Client: The target is osmotically inducible protein OsmC from Chromatiales: MSDHGDDAASLTLCRTTEGRVRILHPCSADPTGSAGEGQPLGYNPVQHLAIALGCCMTEFARRFLERRGLPQTLIATLDWKLDGRHCRISRMDLTLRLATVLSDEDRHILDRMMNHCPVHQAMHGNVPVHIHLERLDDEGRRLAENDG

The starting minibinder is: SRFEELKKVLEEIAKIVKGEEEMKKFLKKLDEAYKKAKSLEEKKKIVNKGIDAIFKAIVMMDSEEESNKLAEFVKDKLGYNPFDFDSPPFEPDN

Folding the sequences together gives this model.
């Protein structure tokens, strides 16, 4: 039985053509992000790190798509593992879902582009980050483009 | 002009990438398209294609050291830092 949140060791965000980042899962308890009046933070510190990494890597992906005139709608899921001593993050996986099917060459270029993001570079050598590319299906596109 | 600066950088990059002939053809088409462009928006799209080619060259270098050297070259010649979130986009002259 999990007692440290391994089942919740995942976070999904999306970006739309409007350029906004939304967290789809898990949702913040305070959607305004205001915690100054005694409200608890909506995310724990590891989730905040995953959000920072996801925002950074997906912004580089968004810029790649924008420069090529491709649809910018994307969904990214970050999954992470803590080591058995709970003293560090041992691995992160980012699954990026795009509307456009990229060639093998372009998938390689995008992977290298995302790895150049400064948040990933700050983690370099300490936390391996693995990128997986998948197709954004119609359900995913609907979820990314719905504001409610 | 800003576009001529971009062309000079791409010409230097062509000398160091695999597929120099392909890059030269790309540059010729890019230049022809820019001469035909009638609006700032058309010119921006053409410049974006050039910038994309620069990013591709940087990230496809064989080593991080070579990538960083090329990125510094681009920064020095264009005043554009490809890895800075706050760097304004490289845009054509009006």
């Amino acid at each position: 039985m999990s007692d440290h949140g391994d089942d919740a060791a995942s976070l999904t965000l999306c970006r739309t053509t409007e350029g906004r980042v939304r967290i789809l899962h898990p949702c913040s308890a305070d959607p305004t992000g205001s915690a100054g009046e005694g409200q608890p933070l909506g995310y724990n510190p590891v989730q905040h790190l995953a959000i920072a990494l996801g925002c950074c890597m997906t912004e580089f992906a968004r810029r790649f798509l924008e420069r090529r005139g491709l649809p910018q709608t994307l969904i990214a899921t970050l999954d992470w593992k803590l080591d058995g001593r709970h003293c560090r993050i041992s691995r992160m996986d980012l699954t990026l879902r795009l509307a456009t099917v990229l060639s093998d060459e372009d998938r390689h270029i995008l992977d290298r582009m995302m790895n150049h993001c400064p948040v990933h570079q700050a983690m370099h050598g300490n936390v391996p980050v693995h990128i997986h590319l998948e197709r954004l299906d119609d359900e995913g596109r609907r979820l990314a483009e719905n504001d409610g | 002009s800003r576009f001529e600066e971009l062309k000079k950088v791409l010409e230097e990059i062509a000398k160091i990438v695999k597929g120099e002939e392909e890059m030269k053809k790309f540059l010729k088409k890019l230049d022809e398209a820019y001469k035909k462009a009638k609006s700032l928006e058309e010119k921006k799209k053409i410049v974006n294609k050039g910038i994309d080619a620069i990013f591709k060259a940087i990230v496809m270098m064989d080593s991080e050291e070579e990538s960083n050297k090329l990125a510094e070259f681009v920064k020095d010649k264009l005043g554009y830092n490809p890895f800075d979130f706050d760097s304004p986009p490289f845009e054509p002259d009006n």

How does it sit?

Consultant: None of these binders has been made or tested, so every structure and outcome is a prediction. The binder's third helix lies against a helical face of the target. Its Ile51, Phe55, Val59 and Met60 cover a patch that includes target Arg67, Ile109 and Met113. Binder Asp52 forms salt bridges with target Arg67 and Arg68, and binder Lys56 with target Glu105. From a binder loop, Phe83 and Phe85 reach the area around target Phe60.

Client: If we swap in Glu11 to Arg, Phe83 to Asn, Phe85 to Tyr and Asp86 to Asn, does the binder hold on any differently?

Consultant: Yes, it is predicted to hold on better. Tyr85 keeps the old ring's place against target Cys56, Glu59, Phe60 and Pro118, and its backbone hydrogen bond to Arg63. The smaller Asn83 stays on target His116 but leaves Phe60, which binder Phe55 now touches in place of Arg67. Positions 11 and 86 make no lasting contact. No single mutation can take the credit, and all four pass into the parent, the design we build on.

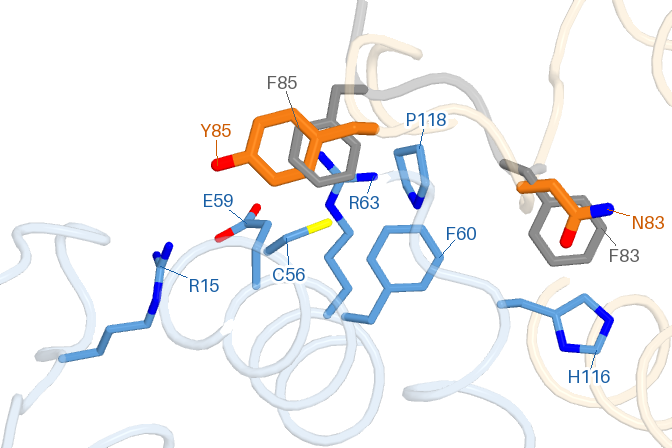
Phe85 to Tyr and Phe83 to Asn near target Phe60, His116 and Pro118, with old side chains gray, new ones orange and target residues blue. Only one of the repeated predictions is pictured each time, with dashes for its possible hydrogen bonds; the text counts only contacts that most of the models share.

Client: Is it true that Asp52 to Gln with Tyr85 to Phe would leave binding unaffected?

Consultant: No, predicted binding drops sharply, with no reliable pose. Phenylalanine already fits at 85 in the starting design, so I suspect the lost charge facing target Arg67 and Arg68, though the mutations aren't separated.

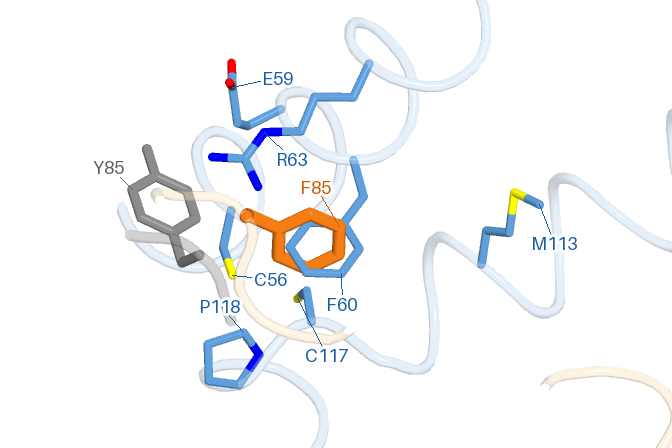
Tyr85 to Phe, laid onto the parent's pose, near target Cys56, Glu59, Phe60 and Pro118.

Client: Would Phe55 to Gln, Lys56 to Glu, Ser67 to Gln and Asn86 to Asp hurt the grip?

Consultant: Yes, they should weaken it greatly, and the binder can't be placed with confidence. In the parent's pose, Glu56 would face target Glu105, turning attraction into repulsion, while the ring against target Phe60 and Met113 would be gone. Binder Ser67's hydrogen bond to target His116 is also at risk.

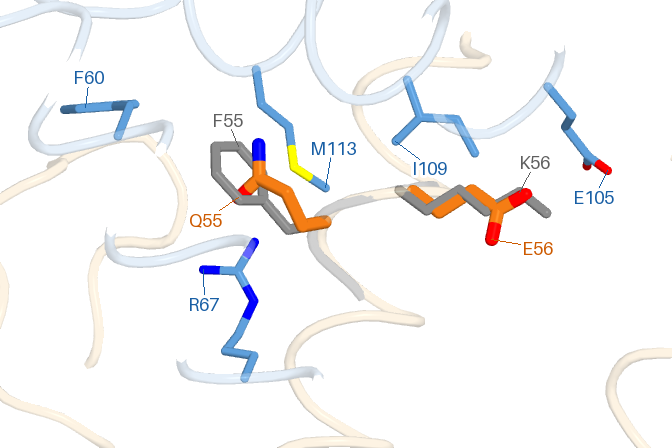
Lys56 to Glu and Phe55 to Gln, laid onto the parent's pose, near target Phe60, Glu105 and Met113.

Client: With Phe55 to Gln alone, is the hold any different?

Consultant: Yes, it is predicted to lose hold. Glutamine still reaches target Met113 but no longer Phe60. A polar amide is probably a poor substitute for an aromatic ring on this hydrophobic patch.

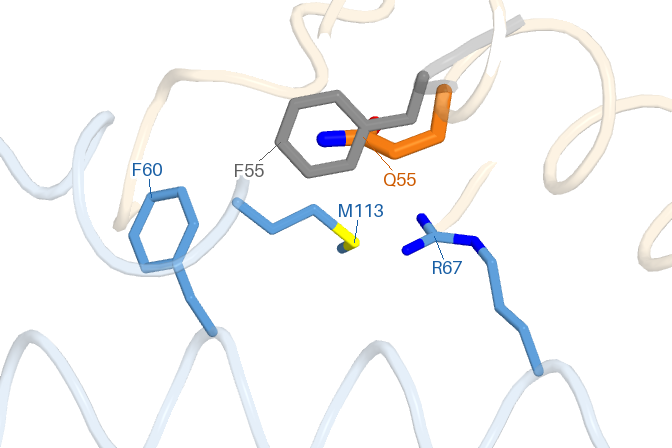
Phe55 to Gln beside target Phe60, Arg67 and Met113.

Client: Would Val59 to Ser leave binding unaffected?

Consultant: No, computed binding falls steeply, and no convincing pose emerges. Valine nestles among target Arg112, Met113 and His116, with a backbone hydrogen bond to Arg112. Serine could offer the same backbone, so the missing nonpolar bulk is the likely cause.

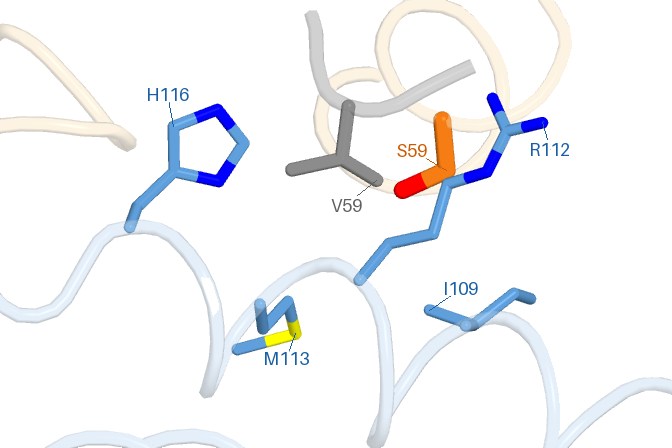
Val59 to Ser among target Arg112, Met113 and His116.

Client: Would Leu40 to Pro, Met60 to Glu, Met61 to Phe and Asn83 to Phe hurt the grip?

Consultant: Yes, the modelled grip is far weaker and the placement uncertain. Proline may disturb the third helix, although position 40 is off the interface. Glutamate also puts a charge where methionine lies against target His108 and Arg112. Any of the four could contribute.

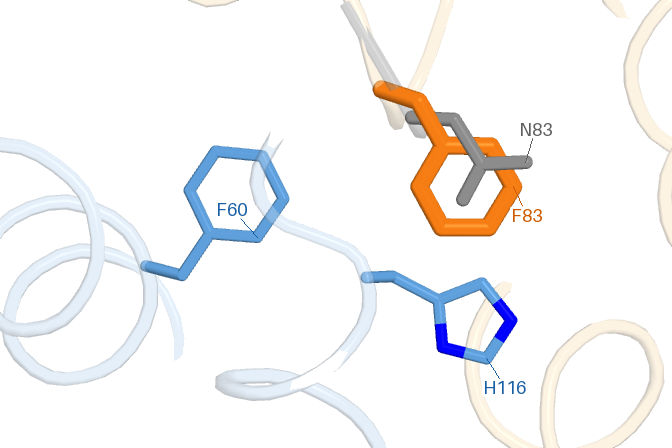
Asn83 to Phe near target Phe60 and His116.

Client: If we swap in Ile51 to Leu and Asn83 to Asp, does the hold change?

Consultant: Yes, it is expected to loosen. Asp83 gains a salt bridge to target Arg112, but the binder shifts, and Leu51 only grazes target Arg67. Binder Val59 loses its backbone hydrogen bond, and binder Lys56 leaves target Glu105 to sit near the like-charged Arg68. The new bridge apparently doesn't repay those losses.

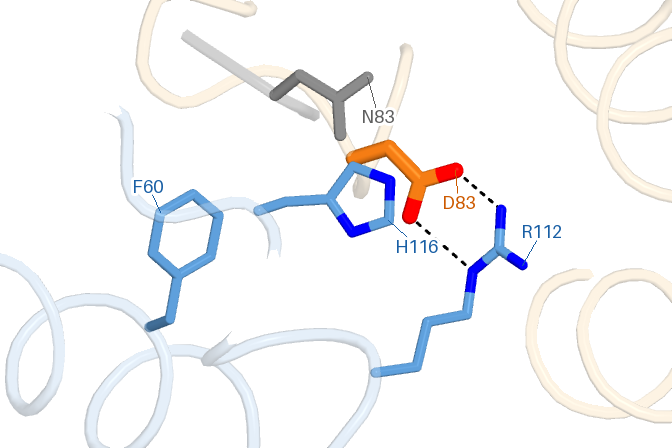
Asn83 to Asp near target Phe60, Arg112 and His116.

Client: Is binding unaffected by Lys56 to Tyr with Ser87 to Glu?

Consultant: No, predicted binding drops a long way, leaving no trustworthy pose. Tyrosine can't replace lysine's salt bridge to target Glu105. That seems the likelier cause, since binder Ser87 only brushes target Arg63, but Glu87 may matter too.

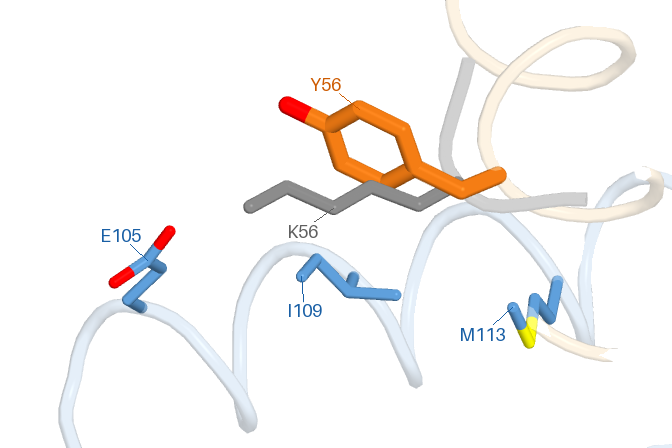
Lys56 to Tyr near target Glu105, Ile109 and Met113.

Client: Would Pro82 to Glu hurt the grip?

Consultant: Yes, it is predicted to weaken, despite new contacts. Where proline hardly meets target Phe60, glutamate rests on it, with a salt bridge to Arg67 and a backbone hydrogen bond to Arg63. Binder Tyr85 also gains a hydrogen bond to target Arg15. However, binder Phe55 loses target Phe60 and Met113, and binder Asn83 comes off His116. That packing seems worth more than the added polar bonds.

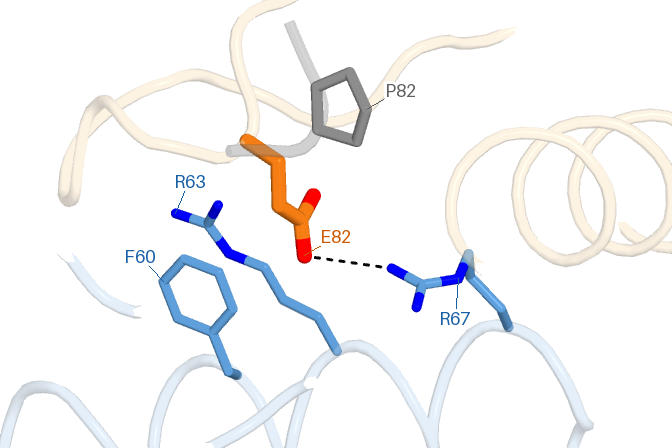
Pro82 to Glu beside target Phe60, Arg63 and Arg67.

Client: Does the Val59 to Thr variant hold on any differently?

Consultant: Yes, its computed hold is weaker. Threonine keeps the backbone bond to target Arg112 but trades Met113 and His116 for Ile109. Binder Asp52 loses its bridge to target Arg67, and binder Phe55 leaves Phe60. Since threonine is nearly valine's shape, this spot probably disfavors the hydroxyl.

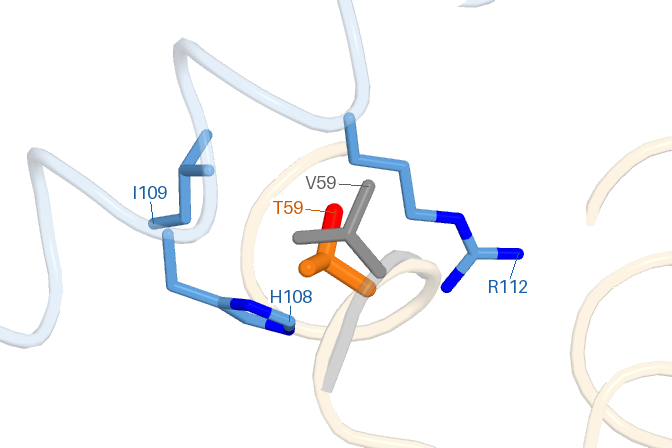
Val59 to Thr near target His108, Ile109 and Arg112, with the parent laid onto the variant's pose.

Client: Would Asp52 to Leu, Val59 to Phe, Asn86 to Asp and Ser87 to Asp leave binding unaffected?

Consultant: No, modelled binding is far poorer, with no dependable pose. Leucine can't pair with the charges of target Arg67 and Arg68, and phenylalanine may overfill valine's niche. Neither effect is isolated here.

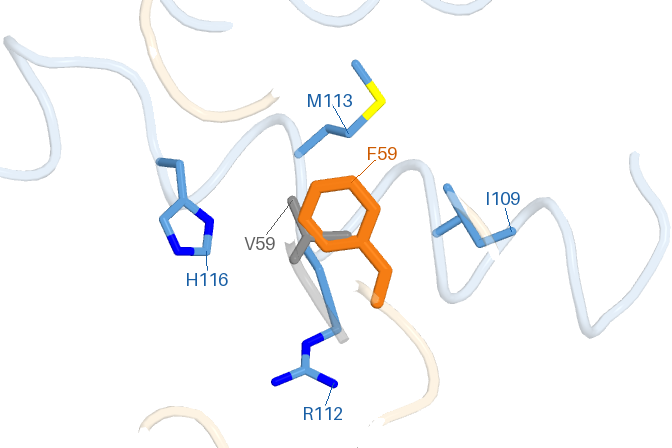
Val59 to Phe among target Arg112, Met113 and His116.

Client: Would Asn68 to Gln with Asn86 to Asp hurt the grip?

Consultant: No, they are predicted to improve it, and this variant becomes the parent. Neither position 68, in the fourth helix, nor 86, in the loop, steadily touches the target before or after, so the contacts don't explain the gain.

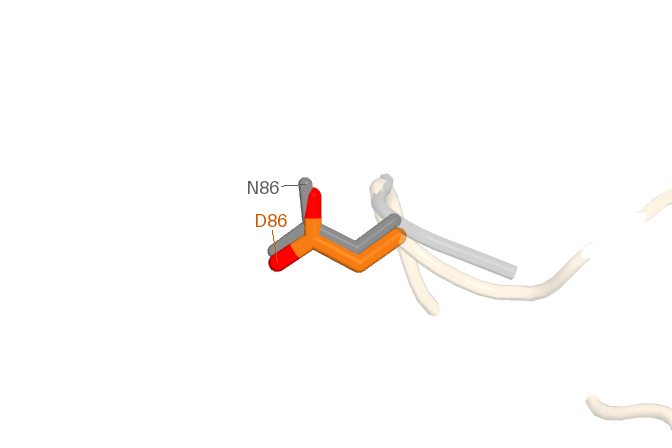
Asn86 to Asp, with no target residue close enough to draw.

Client: If we swap in Asp52 to Glu, Met60 to Leu, Met61 to Glu and Ser67 to Ile, does the hold change?

Consultant: Yes, the predicted hold is much weaker, and the binder sits differently. Glu52 meets target Thr12 instead of Arg67 and Arg68, while Leu60 lies on target Leu136 and Ile67 on target Arg22. Position 61 loses its backbone bond to target Arg112. Keeping the charge at 52 isn't enough to preserve the pose in this combination.

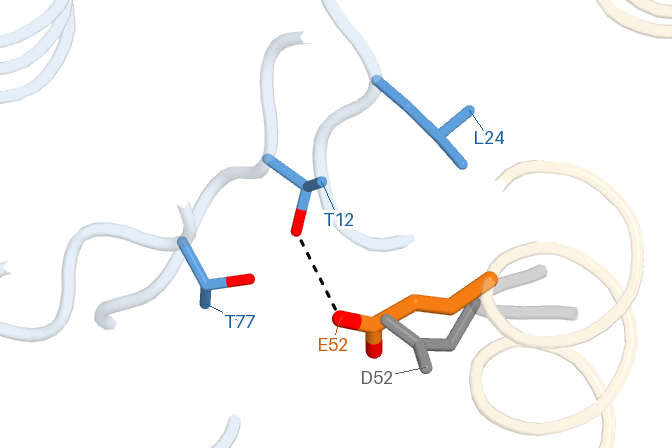
Asp52 to Glu near target Thr12, Leu24 and Thr77, with the parent laid onto the variant's pose.

Client: Is it true that Glu72 to Lys with Asp86 to Asn would leave binding unaffected?

Consultant: Yes, predicted binding is essentially unaffected, and the parent stays. Neither position engages the target, though binder Asn83 now hydrogen-bonds to target His116 instead of resting against it.

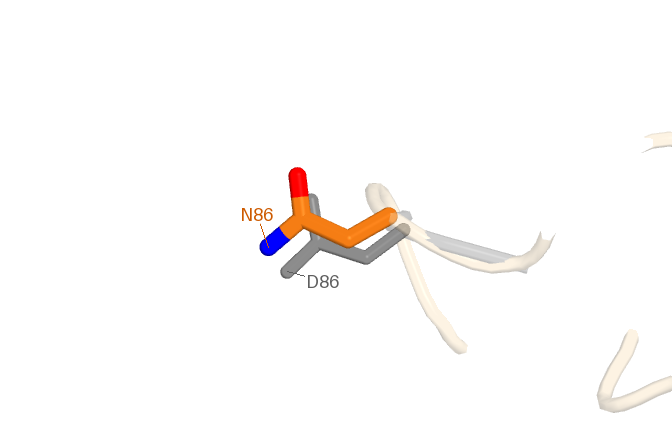
Asp86 to Asn, with no target residue within drawing range.

Client: Would Asn81 to Gly hurt the grip?

Consultant: No, the computed grip improves, so Gly81 joins the parent. Neither residue has a steady target contact, and binder Asp84 even loses a backbone hydrogen bond to target Arg63. Glycine may let the loop turn with less strain, but that is a guess.

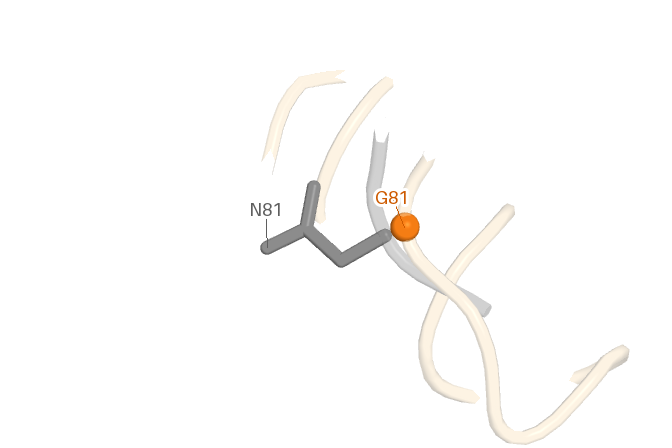
Asn81 to Gly, with no target residue near enough to show.

Client: With Ile51 to Glu, Val59 to Tyr, Met60 to Glu and Pro82 to Trp, is the hold any different?

Consultant: Yes, it is expected to be far weaker, and the pose is unresolved. Charges replace the nonpolar side chains on target Arg67 and His108, while large rings replace compact valine and proline. Lost packing and crowding are both plausible.

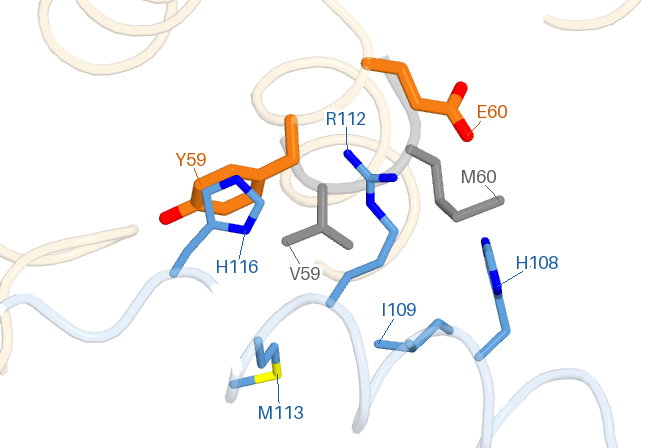
Val59 to Tyr and Met60 to Glu near target His108, Arg112 and Met113.

Client: Would Glu64 to Lys, Gln68 to Ala, Asn83 to Phe and Tyr85 to Phe leave binding unaffected?

Consultant: No, predicted binding drops heavily, even though Lys64 gains a hydrogen bond to target Gln121. Phe83 reaches target Phe60 and His116 while binder Phe55 loses both, and Phe85 lacks the backbone bond to target Arg63. The rings at 55 and 83 may compete for one surface, though four simultaneous mutations can't establish that.

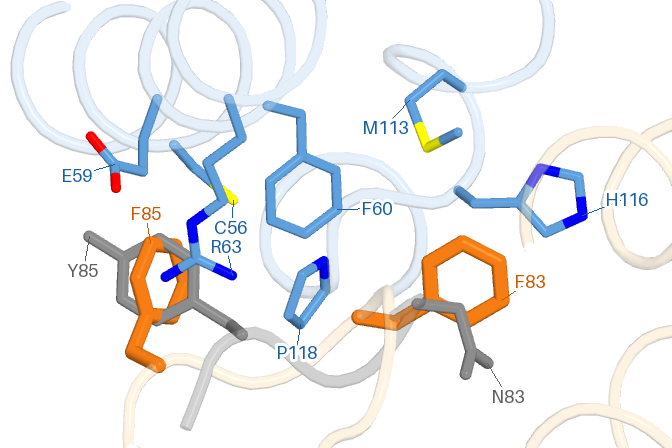
Tyr85 to Phe and Asn83 to Phe near target Phe60, Arg63 and His116.

Client: Which design comes out best overall?

Consultant: The one carrying Glu11 to Arg, Asn68 to Gln, Asn81 to Gly, Phe83 to Asn and Phe85 to Tyr. It has a confidently modelled interface and is predicted to bind far better than the start: SRFEELKKVLREIAKIVKGEEEMKKFLKKLDEAYKKAKSLEEKKKIVNKGIDAIFKAIVMMDSEEESQKLAEFVKDKLGYGPNDYDSPPFEPDN

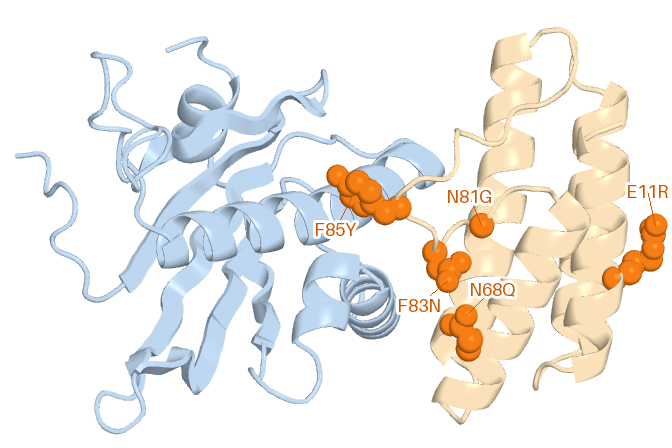
The whole final complex, with the target pale blue, the binder pale orange and side chains that differ from the start as orange spheres.

Client: What does this target want from a binder?

Consultant: The predictions favor a helix with a hydrophobic center: aromatic Phe55 against target Phe60, Met113 and His116, and compact, nonpolar Val59 beside target Arg112 and Met113. Polar replacements at either position lower predicted binding on their own. Around that center, they favor Asp52 facing target Arg67 and Arg68, Lys56 facing target Glu105, and nonpolar Ile51 and Met60, although that evidence comes from combined mutations.

In the binder's loop, they favor Gly81, along with a small, neutral Asn83 on target His116 and Tyr85 against target Phe60 and Pro118. Avoid removing the complementary charges, be wary of bulky rings at 59 or 83, and don't pursue a new salt bridge at the expense of the helix's existing contacts.